Nanobody designs against a Toprim domain-containing protein

The target, a Toprim domain-containing protein: MVAPIRRRFPAHMRNPRIDLYTRKMERATRIFEDLQEQSDAGVPIIVEGRRDEAALRKLGIKGTVLCLKATGEPRFRFIERLDGSKRAILLTDFDREGGELGTWLYQELSYRGILADNQVWRKIRGLARTEVRSVEELPSFVRALEIRSKGLRP

The starting nanobody (VHH): QVQLVESGGGLVQPGGSLRLSCAASGFISIFLVINWVRQPPGKGLEWVSGISLLFGTTTYADSVEGRFTIIRDNDKKMVYLQMTSLKTEDTAVYYCAKDSYGRLGGGNIEGLKFSEGQGTQVTVSS

This is the structural model for those sequences.
């Protein structure tokens, strides 16, 4: 049985450069839509600083964002603020120090029975590679993808 | 998933103005790119304009640039197409559609997911 098709357009022959930026923009869209959906459902996102939070707000995140370094408190005091949470999403910097901090957070949250999510971090790093060092830089990265996709229009 | 419904079509004289509306409901990603596409009588679909909800970046077909303005209102979950200096060639059924891939690309109608409605008729006639 063939499912009903409301409206379909023929597949277009692709240009390799359009396909590259289109695929990257599609991947970015899926990652950030998933992040937005989880945040809307109440899952807190942990970032390093206030500029990272501001970047997430530019990308449509409206739920709870906790900034590890914003208050100067000891790390274990910060973790206590997550008591009662079932899940948390880890978005530390994408460099070595950020990765080590993220690993530490993952272990500490897991010890407390909190399901720490590092998959969003890994997906963003895989998408952006060395182009982005921190969450703060993500809006500029996405803007560049958008522009490159636009530059290939007829 | 997002649902799109267009409205605001009508009969206008050449040189007139009209504003089309595209209402969004359901889960609305800031990454949505909303497009207007039209089908003139007896012709295929023609891309008209697109807007990114994320940055508000707009694109226009050459045939409408300078006359049409695409506008977003994220708070009201609306996208508008403000049409001015209308010509008889603008007569068409107008549809709003989302880009399935979040791309801000003009002129490519492959991969667009159209609204649930039947489009909105714009007729420009003396």
């Amino acid at each position: 049985m063939v499912a009903p098709i409301r409206r379909r357009f023929p597949a277009h022959m692709r240009n390799p450069r359009i396909d590259l930026y289109t695929r990257k923009m599609e991947r970015a869209t899926r990652i950030f839509e998933d992040l937005q959906e989880q945040s809307d459902a109440g899952v807190p996102i942990i970032v390093e600083g206030r500029r990272d939070e501001a970047a997430l707000r530019k990308l449509g995140i409206k739920g709870t964002v906790l900034c590890l370094k914003a208050t100067g408190e000891p790390r274990f005091r910060f973790i206590e603020r997550l008591d009662g949470s079932k899940r948390a999403i880890l978005l530390t910097d994408f460099d070595r120090e950020g990765g080590e901090l993220g690993t530490w957070l993952y272990q500490e949250l897991s010890y407390r029975g909190i399901l720490a999510d590092n998959q969003v971090w890994r997906k963003i790093r895989g998408l952006a590679r060395t182009e982005v060092r921190s969450v703060e830089e993500l809006p500029s990265f996405v803007r560049a993808l958008e522009i490159r996709s636009k530059g290939l229009r007829p | 998933q997002v649902q799109l419904v267009e409205s605001g079509g009508g009969l206008v004289q050449p040189g007139g103005s009209l504003r089309l509306s595209c209402a969004a409901s359901g889960f609305i990603s800031i990454f949505l790119v909303i497009n207007w596409v039209r089908q003139p009588p007896g012709k295929g679909l023609e891309w008209v304009s697109g807007i990114s909800l994320l940055f508000g970046t707009t694109t226009y077909a050459d045939s409408v640039e300078g006359r049409f303005t695409i506008i977003r209102d994220n708070d009201k979950k609306m996208v508008y197409l403000q049409m001015t200096s209308l010509k008889t060639e603008d007569t068409a059924v107008y549809y709003c559609a989302k880009d399935s891939y979040g791309r801000l690309g003009g002129g490519n109608i492959e991969g667009l997911k159209f609204s649930e409605g039947q489009g909105t008729q714009v007729t420009v006639s003396s």

Residues are numbered sequentially along each chain, not by an antibody scheme. The site is mostly helical, combining the target's hydrophobic M25, F32, L59 and V142 with charged residues such as E26, E33, R143, E146 and K150. At the start, binder residues 27 to 31 lie mainly along the target helix running from M25 to E37. Binder residues 52 to 59 meet target L59 and the helix from V142 to K150, while the binder's long third loop reaches target F9, T22 and E26. All structures and outcomes here come from computational prediction, with nothing measured in an assay.

The first design makes the changes T57I, Y101H and K113R, and it outperforms the starting nanobody in silico. Binder T57 hydrogen-bonds to target R143 and E146, whereas I57 rests against E146, I147 and K150. Isoleucine may suit the nonpolar surface formed by I147 and the carbon stems of its charged neighbours. H101 gives up the tyrosine's contact with target E26, and neither residue at 113 holds a contact. The binder also moves, bringing its F55 onto target P139 and taking its F27 and I28 off target Q36. The credit cannot be divided, and all three changes carry forward as the current lead.

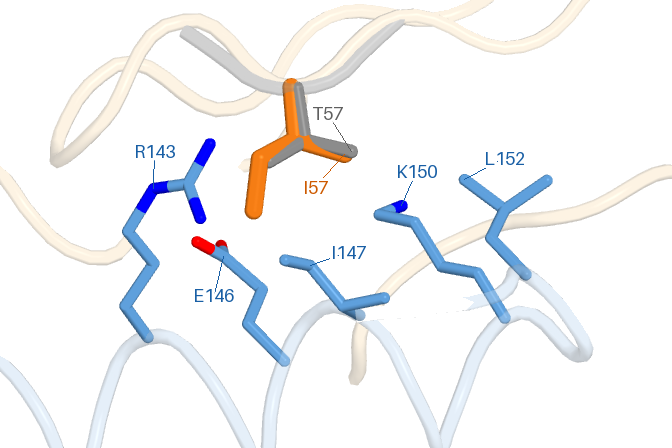
T57I, with the old binder laid onto the new pose, showing the old side chain in gray, the new one in orange and target R143, E146, I147 and K150 in blue. In every panel, a dashed line is a polar contact in that particular model; the text goes by what most predictions agree on, which may be fewer bonds.

With I57N and G107F, computed binding goes down. N57 hydrogen-bonds to target E146 but lacks the isoleucine's packing against I147 and K150. F107 finds target F9, while binder R103 loses the salt bridge it makes to target E26 in the current lead. The new contacts apparently do not repay those lost.

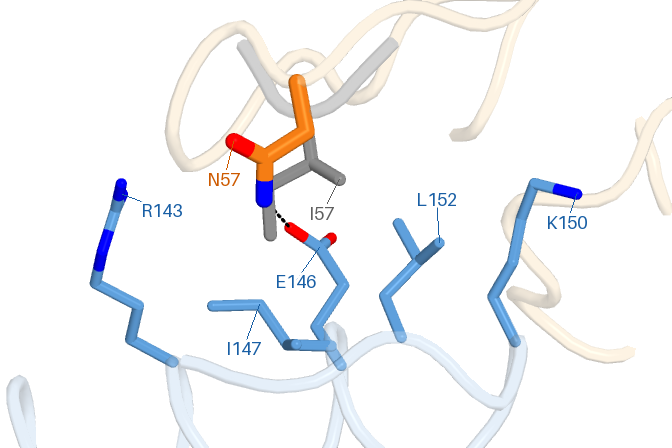
I57N beside target R143, E146, I147 and K150.

The design carrying T58Y and R103E underperforms the current lead in silico. Reversing the charge at 103 replaces the salt bridge to target E26 with a likely repulsion, although E103 pairs with target R8 instead. Y58 has no lasting contact where threonine grazed target L152, and in the altered pose binder T59 leaves target K150. Putting an acid beside an acid is a plausible cost, though it is not tested alone.

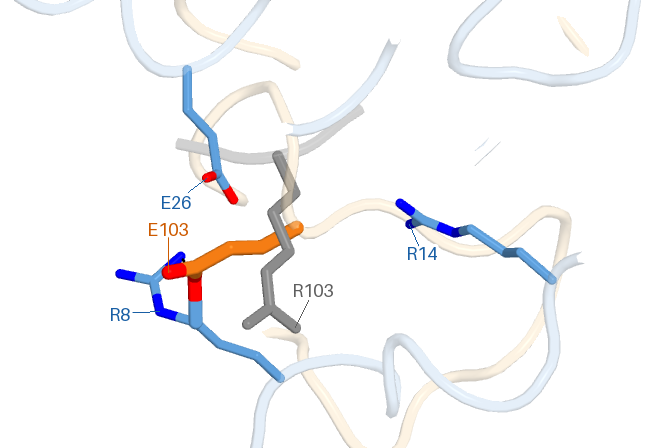
R103E with target R8, R14 and E26, the old binder laid onto the new pose.

Combining I57Y, T58W and G105Q lowers computed binding. Y57 spreads across target V2, R143, E146, I147 and L152 and hydrogen-bonds to R143, and W58 reaches target P4. Q105 loses the glycine's faint touch on target K150. As the binder repositions, its F55 leaves target P139 and its T59 leaves K150, although its F27 and I28 regain target Q36. The large rings may gain their contacts at the expense of the surrounding fit.

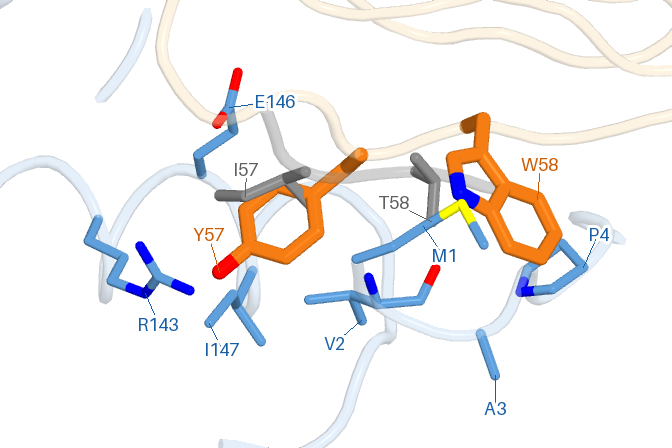
I57Y and T58W among target V2, P4, R143, E146 and I147.

Next come I30H, F55K and I57Y, and computed binding falls steeply. The complex is too uncertain for its contacts to be read. In the current lead, binder I30 sits against target G60, F55 covers target P139, V142 and R143, and I57 lies further along that helix. Making two hydrophobic contact residues polar or charged while enlarging another could disturb both sides of the site.

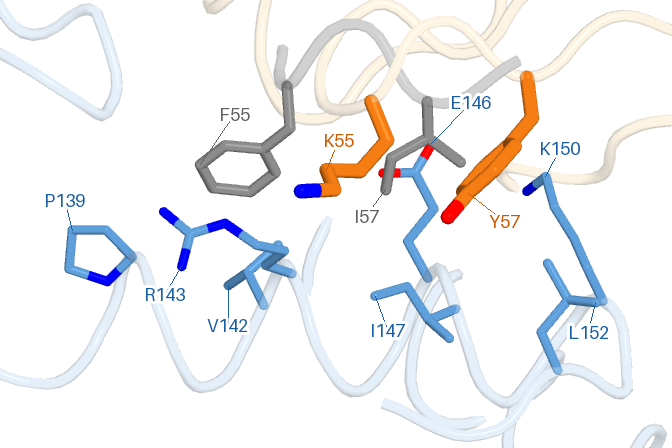
I57Y and F55K with target P139, V142, R143, E146 and I147.

A design with I57T and I109L underperforms in silico. The restored threonine hydrogen-bonds to target E146 but gives up I147 and K150. L109 loses the contact that isoleucine makes with target I5, and the pose moves. Both changes remove nonpolar packing, so either could be responsible.

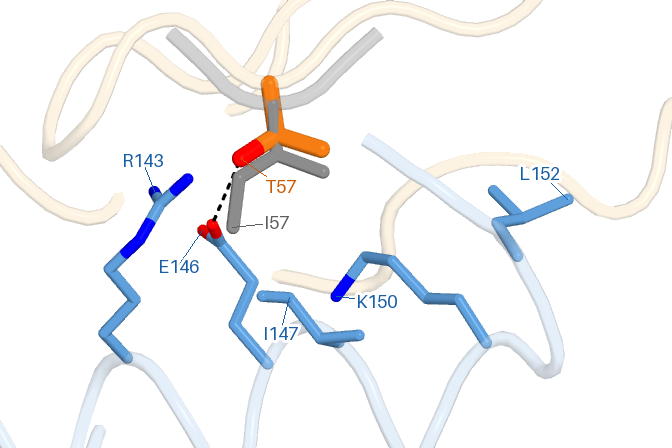
I57T against target E146, I147 and K150.

With F31L and L54R, computed binding goes up. Binder F31 touches target M25, T29 and F32, while the smaller L31 lies against M25, F32 and V142, a wholly hydrophobic set. R54 keeps the leucine's contact with target L59 and adds a hydrogen bond to its backbone, as an arginine can by packing with its stem and donating from its tip. The pose adjusts so that binder F27 and I28 return to target Q36, while F55 leaves target P139 and I57 leaves target K150. Either change may drive the gain, and both join the current lead.

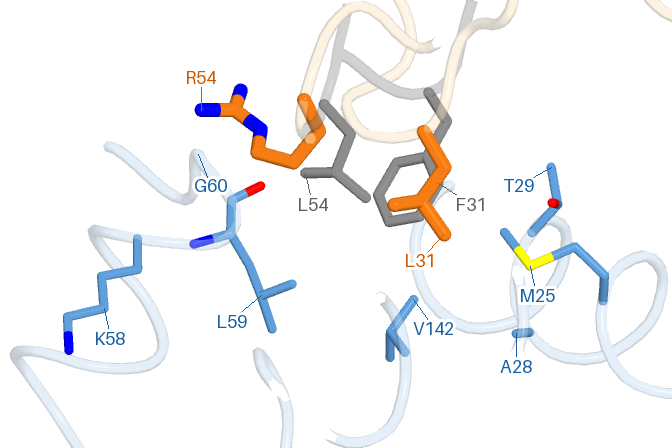
F31L and L54R with target M25, T29, K58, L59 and V142.

Pairing F27I with S29A sends computed binding far down. Binder F27 lies across target Q36 and E37, but I27 finds no stable partner in the changed pose. A29 still touches target E33, without the serine's hydrogen bond. The shorter, branched isoleucine may be unable to cover the helix surface as the ring does, though this design alone cannot separate the two losses.

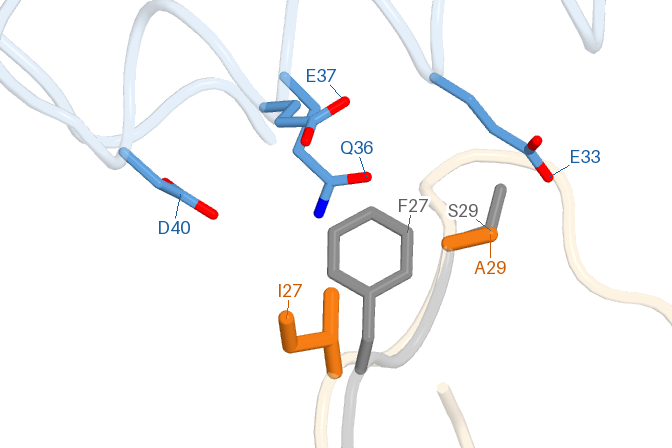
S29A and F27I beside target E33, Q36, E37 and D40.

The design with I28Y and I30S underperforms by a wide margin in silico, and its placement on the target is unreliable. In the current lead, binder I28 and I30 both make backbone hydrogen bonds to target Q36, and I30 also nestles among target F32, Q36, L59 and G60. Serine would fill little of that space, and tyrosine at 28 might distort the loop that presents the backbone.

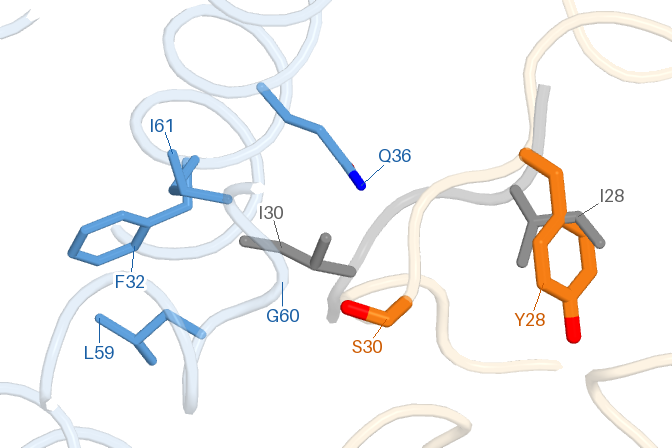
I30S and I28Y near target F32, Q36, L59 and G60.

When I57T, H101L and R113K are made together, computed binding goes down. T57 again exchanges packing on target E146 and I147 for a hydrogen bond to E146. Where H101 only brushes target E26, T29 and R30, L101 rests on E26 and makes a backbone hydrogen bond to T29. Position 113 still has no regular partner, and the pose changes. The recurring loss with threonine suggests that packing at 57 matters more than this hydrogen bond.

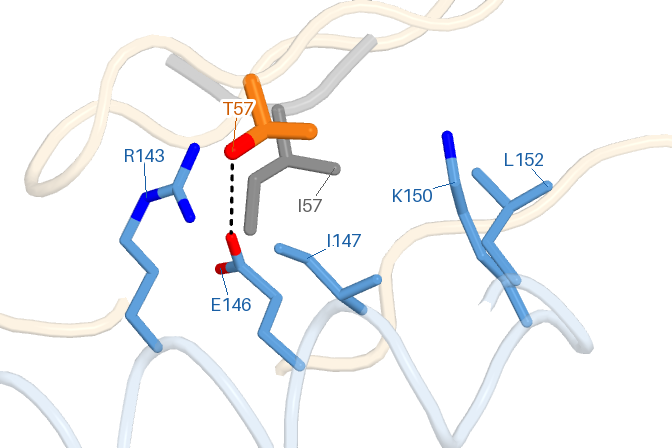
I57T with target R143, E146, I147 and L152.

I28Q and N108W together bring a large drop in computed binding, with no dependable pose. Binder I28 contributes a backbone hydrogen bond to target Q36, which glutamine could in principle keep, and N108 has no consistent contact to lose. The contacts do not explain this result.

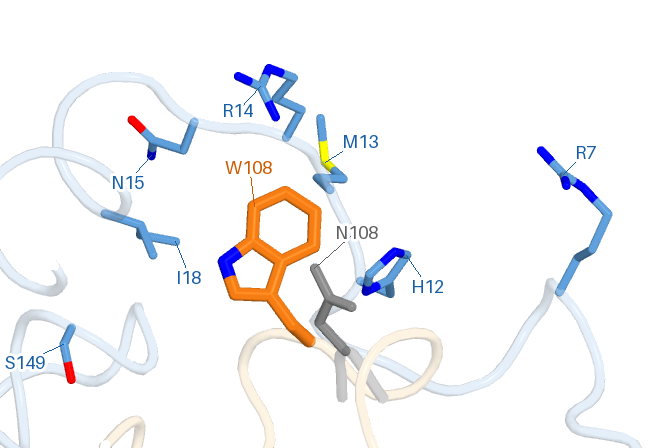
N108W near target R7, H12, M13, R14 and N15.

With T58A and E110G, the design underperforms heavily in silico. A58 loses a marginal contact with target L152, and G110 grazes target R8 and F9 where glutamate held nothing steadily. These differences seem too small for the outcome. The pose does move, so an effect on loop shape or flexibility is possible.

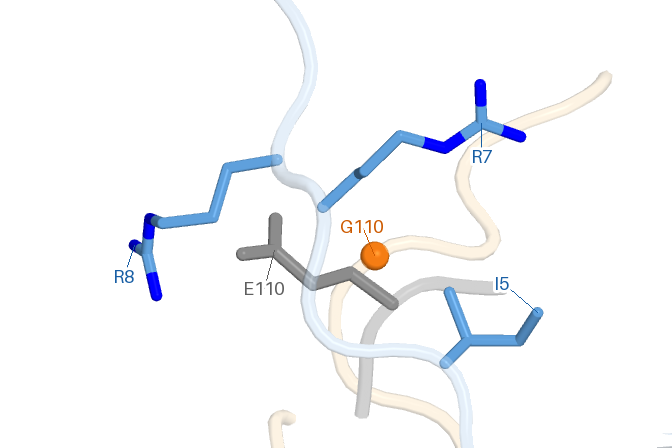
E110G beside target I5, R7 and R8.

Under the changes R54L, F55L and R103S, computed binding goes down sharply. No trustworthy complex emerges, so only the old contacts offer guidance. Leucine at 54 cannot make the arginine's side-chain hydrogen bond to the backbone of target L59, and leucine at 55 offers less surface to target V142 and R143. Binder R103 sits near the like-charged target R14 in the current lead, but any relief from removing it appears to be outweighed.

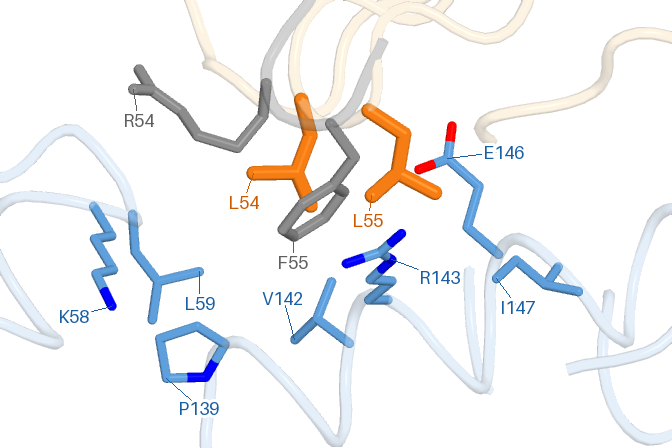
F55L and R54L with target K58, L59, V142 and R143.

A design combining R54L and I57T greatly underperforms the current lead in silico. In a displaced pose, L54 still touches target L59 but makes no hydrogen bond, and T57 merely skims target R143, having left E146 and I147. The fall is larger than in the other designs containing I57T, which hints that R54 makes a contribution of its own.

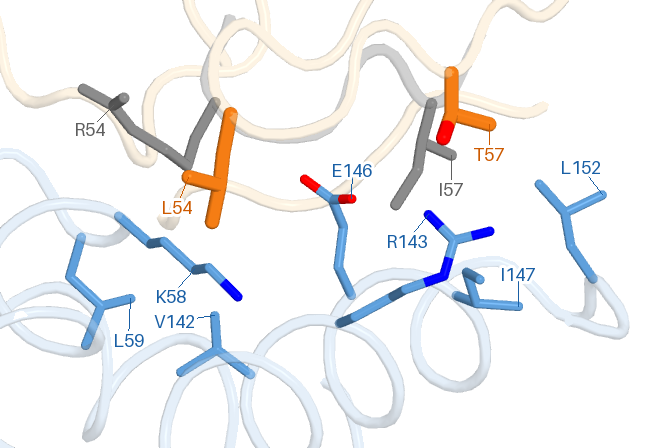
I57T and R54L with target K58, L59, R143, E146 and I147.

S29F with G107A takes computed binding far down and leaves the pose unresolved. In the current lead, binder S29 fits against target E33 and hydrogen-bonds to it, while G107 lightly touches target R8 and F9. A phenyl ring may be too bulky so close to the helix, or alanine may restrict a loop conformation that glycine allows.

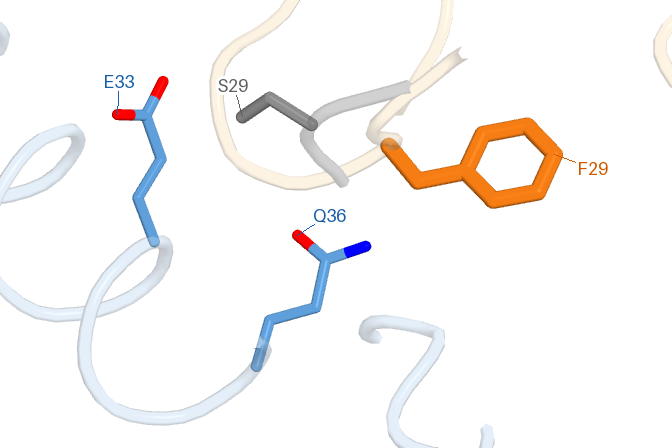
S29F beside target E33 and Q36, the variant laid onto the earlier design's pose.

The design with S29A and L104F outperforms the current lead in silico, and both changes are kept. A29 stays against target E33 without the hydrogen bond. L104 has no persistent contact in the preceding lead, whereas F104 reaches both target F9 and K150, where a ring can meet another ring and a lysine's carbon chain. The binder resettles with its W47 against target R7. F104 is the likelier source of the gain, though it is not isolated. That alanine is tolerated here also points to F27I as the main cost in the earlier pairing with S29A.

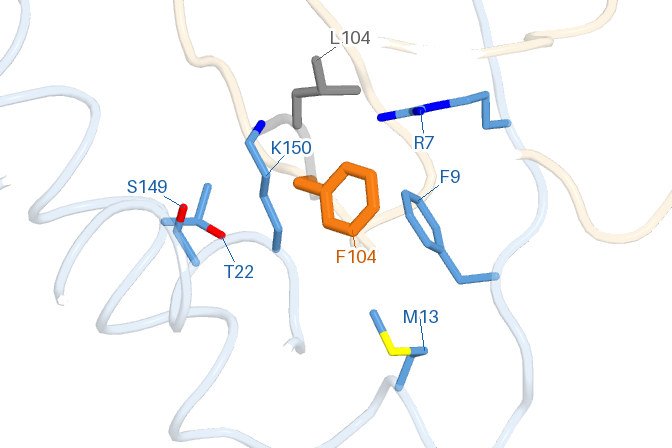
L104F among target R7, F9, M13 and K150.

This design is the best overall and far outperforms the starting nanobody in silico, with a confidently predicted interface. It carries S29A, F31L, L54R, T57I, Y101H, L104F and K113R.

Its sequence: QVQLVESGGGLVQPGGSLRLSCAASGFIAILLVINWVRQPPGKGLEWVSGISLRFGITTYADSVEGRFTIIRDNDKKMVYLQMTSLKTEDTAVYYCAKDSHGRFGGGNIEGLRFSEGQGTQVTVSS

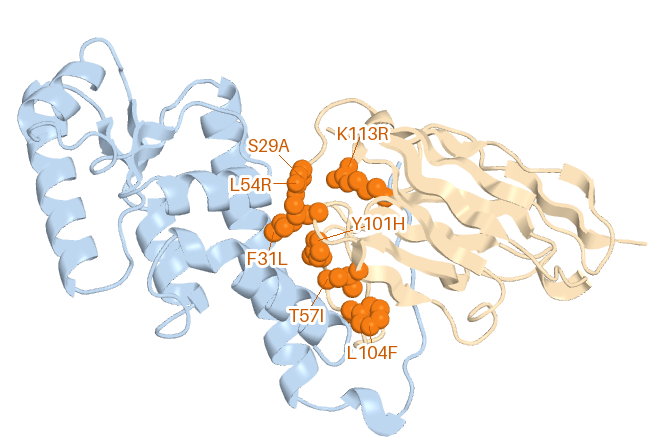
The whole final complex, with the target in pale blue, the binder in pale orange and the side chains that differ from the start as orange spheres.

The predictions favor a binder that lays well-fitted hydrophobic side chains along the target's helices, supported by hydrogen bonds. Because changes always come in groups, each positional preference is an inference. In the binder's first loop, the favored pattern is an aromatic F27 over target Q36 and E37, a small residue at 29 against target E33, I30 beside target F32 and L59, and L31 against target M25, A28, F32 and V142. Isoleucine is also retained at 28, whose backbone joins that of I30 in bonding to target Q36.

Across the rest of the site, the predictions favor binder R54 bonding to the backbone of target K58 and L59, F55 covering target V142 and R143, and a medium, branched hydrophobe at 57 against target E146, I147 and K150. In the long loop, they favor an aromatic at 104 between target F9 and K150, with I109 on target I5.

Computed binding is lower in designs with polar residues at binder position 30, bulk at 29, no ring at 27 or 55, threonine, asparagine or tyrosine at 57, or an acid at 103 near target E26. Every design that replaces binder I28, T58 or G107 also underperforms in silico, so even positions with little side-chain contact deserve caution.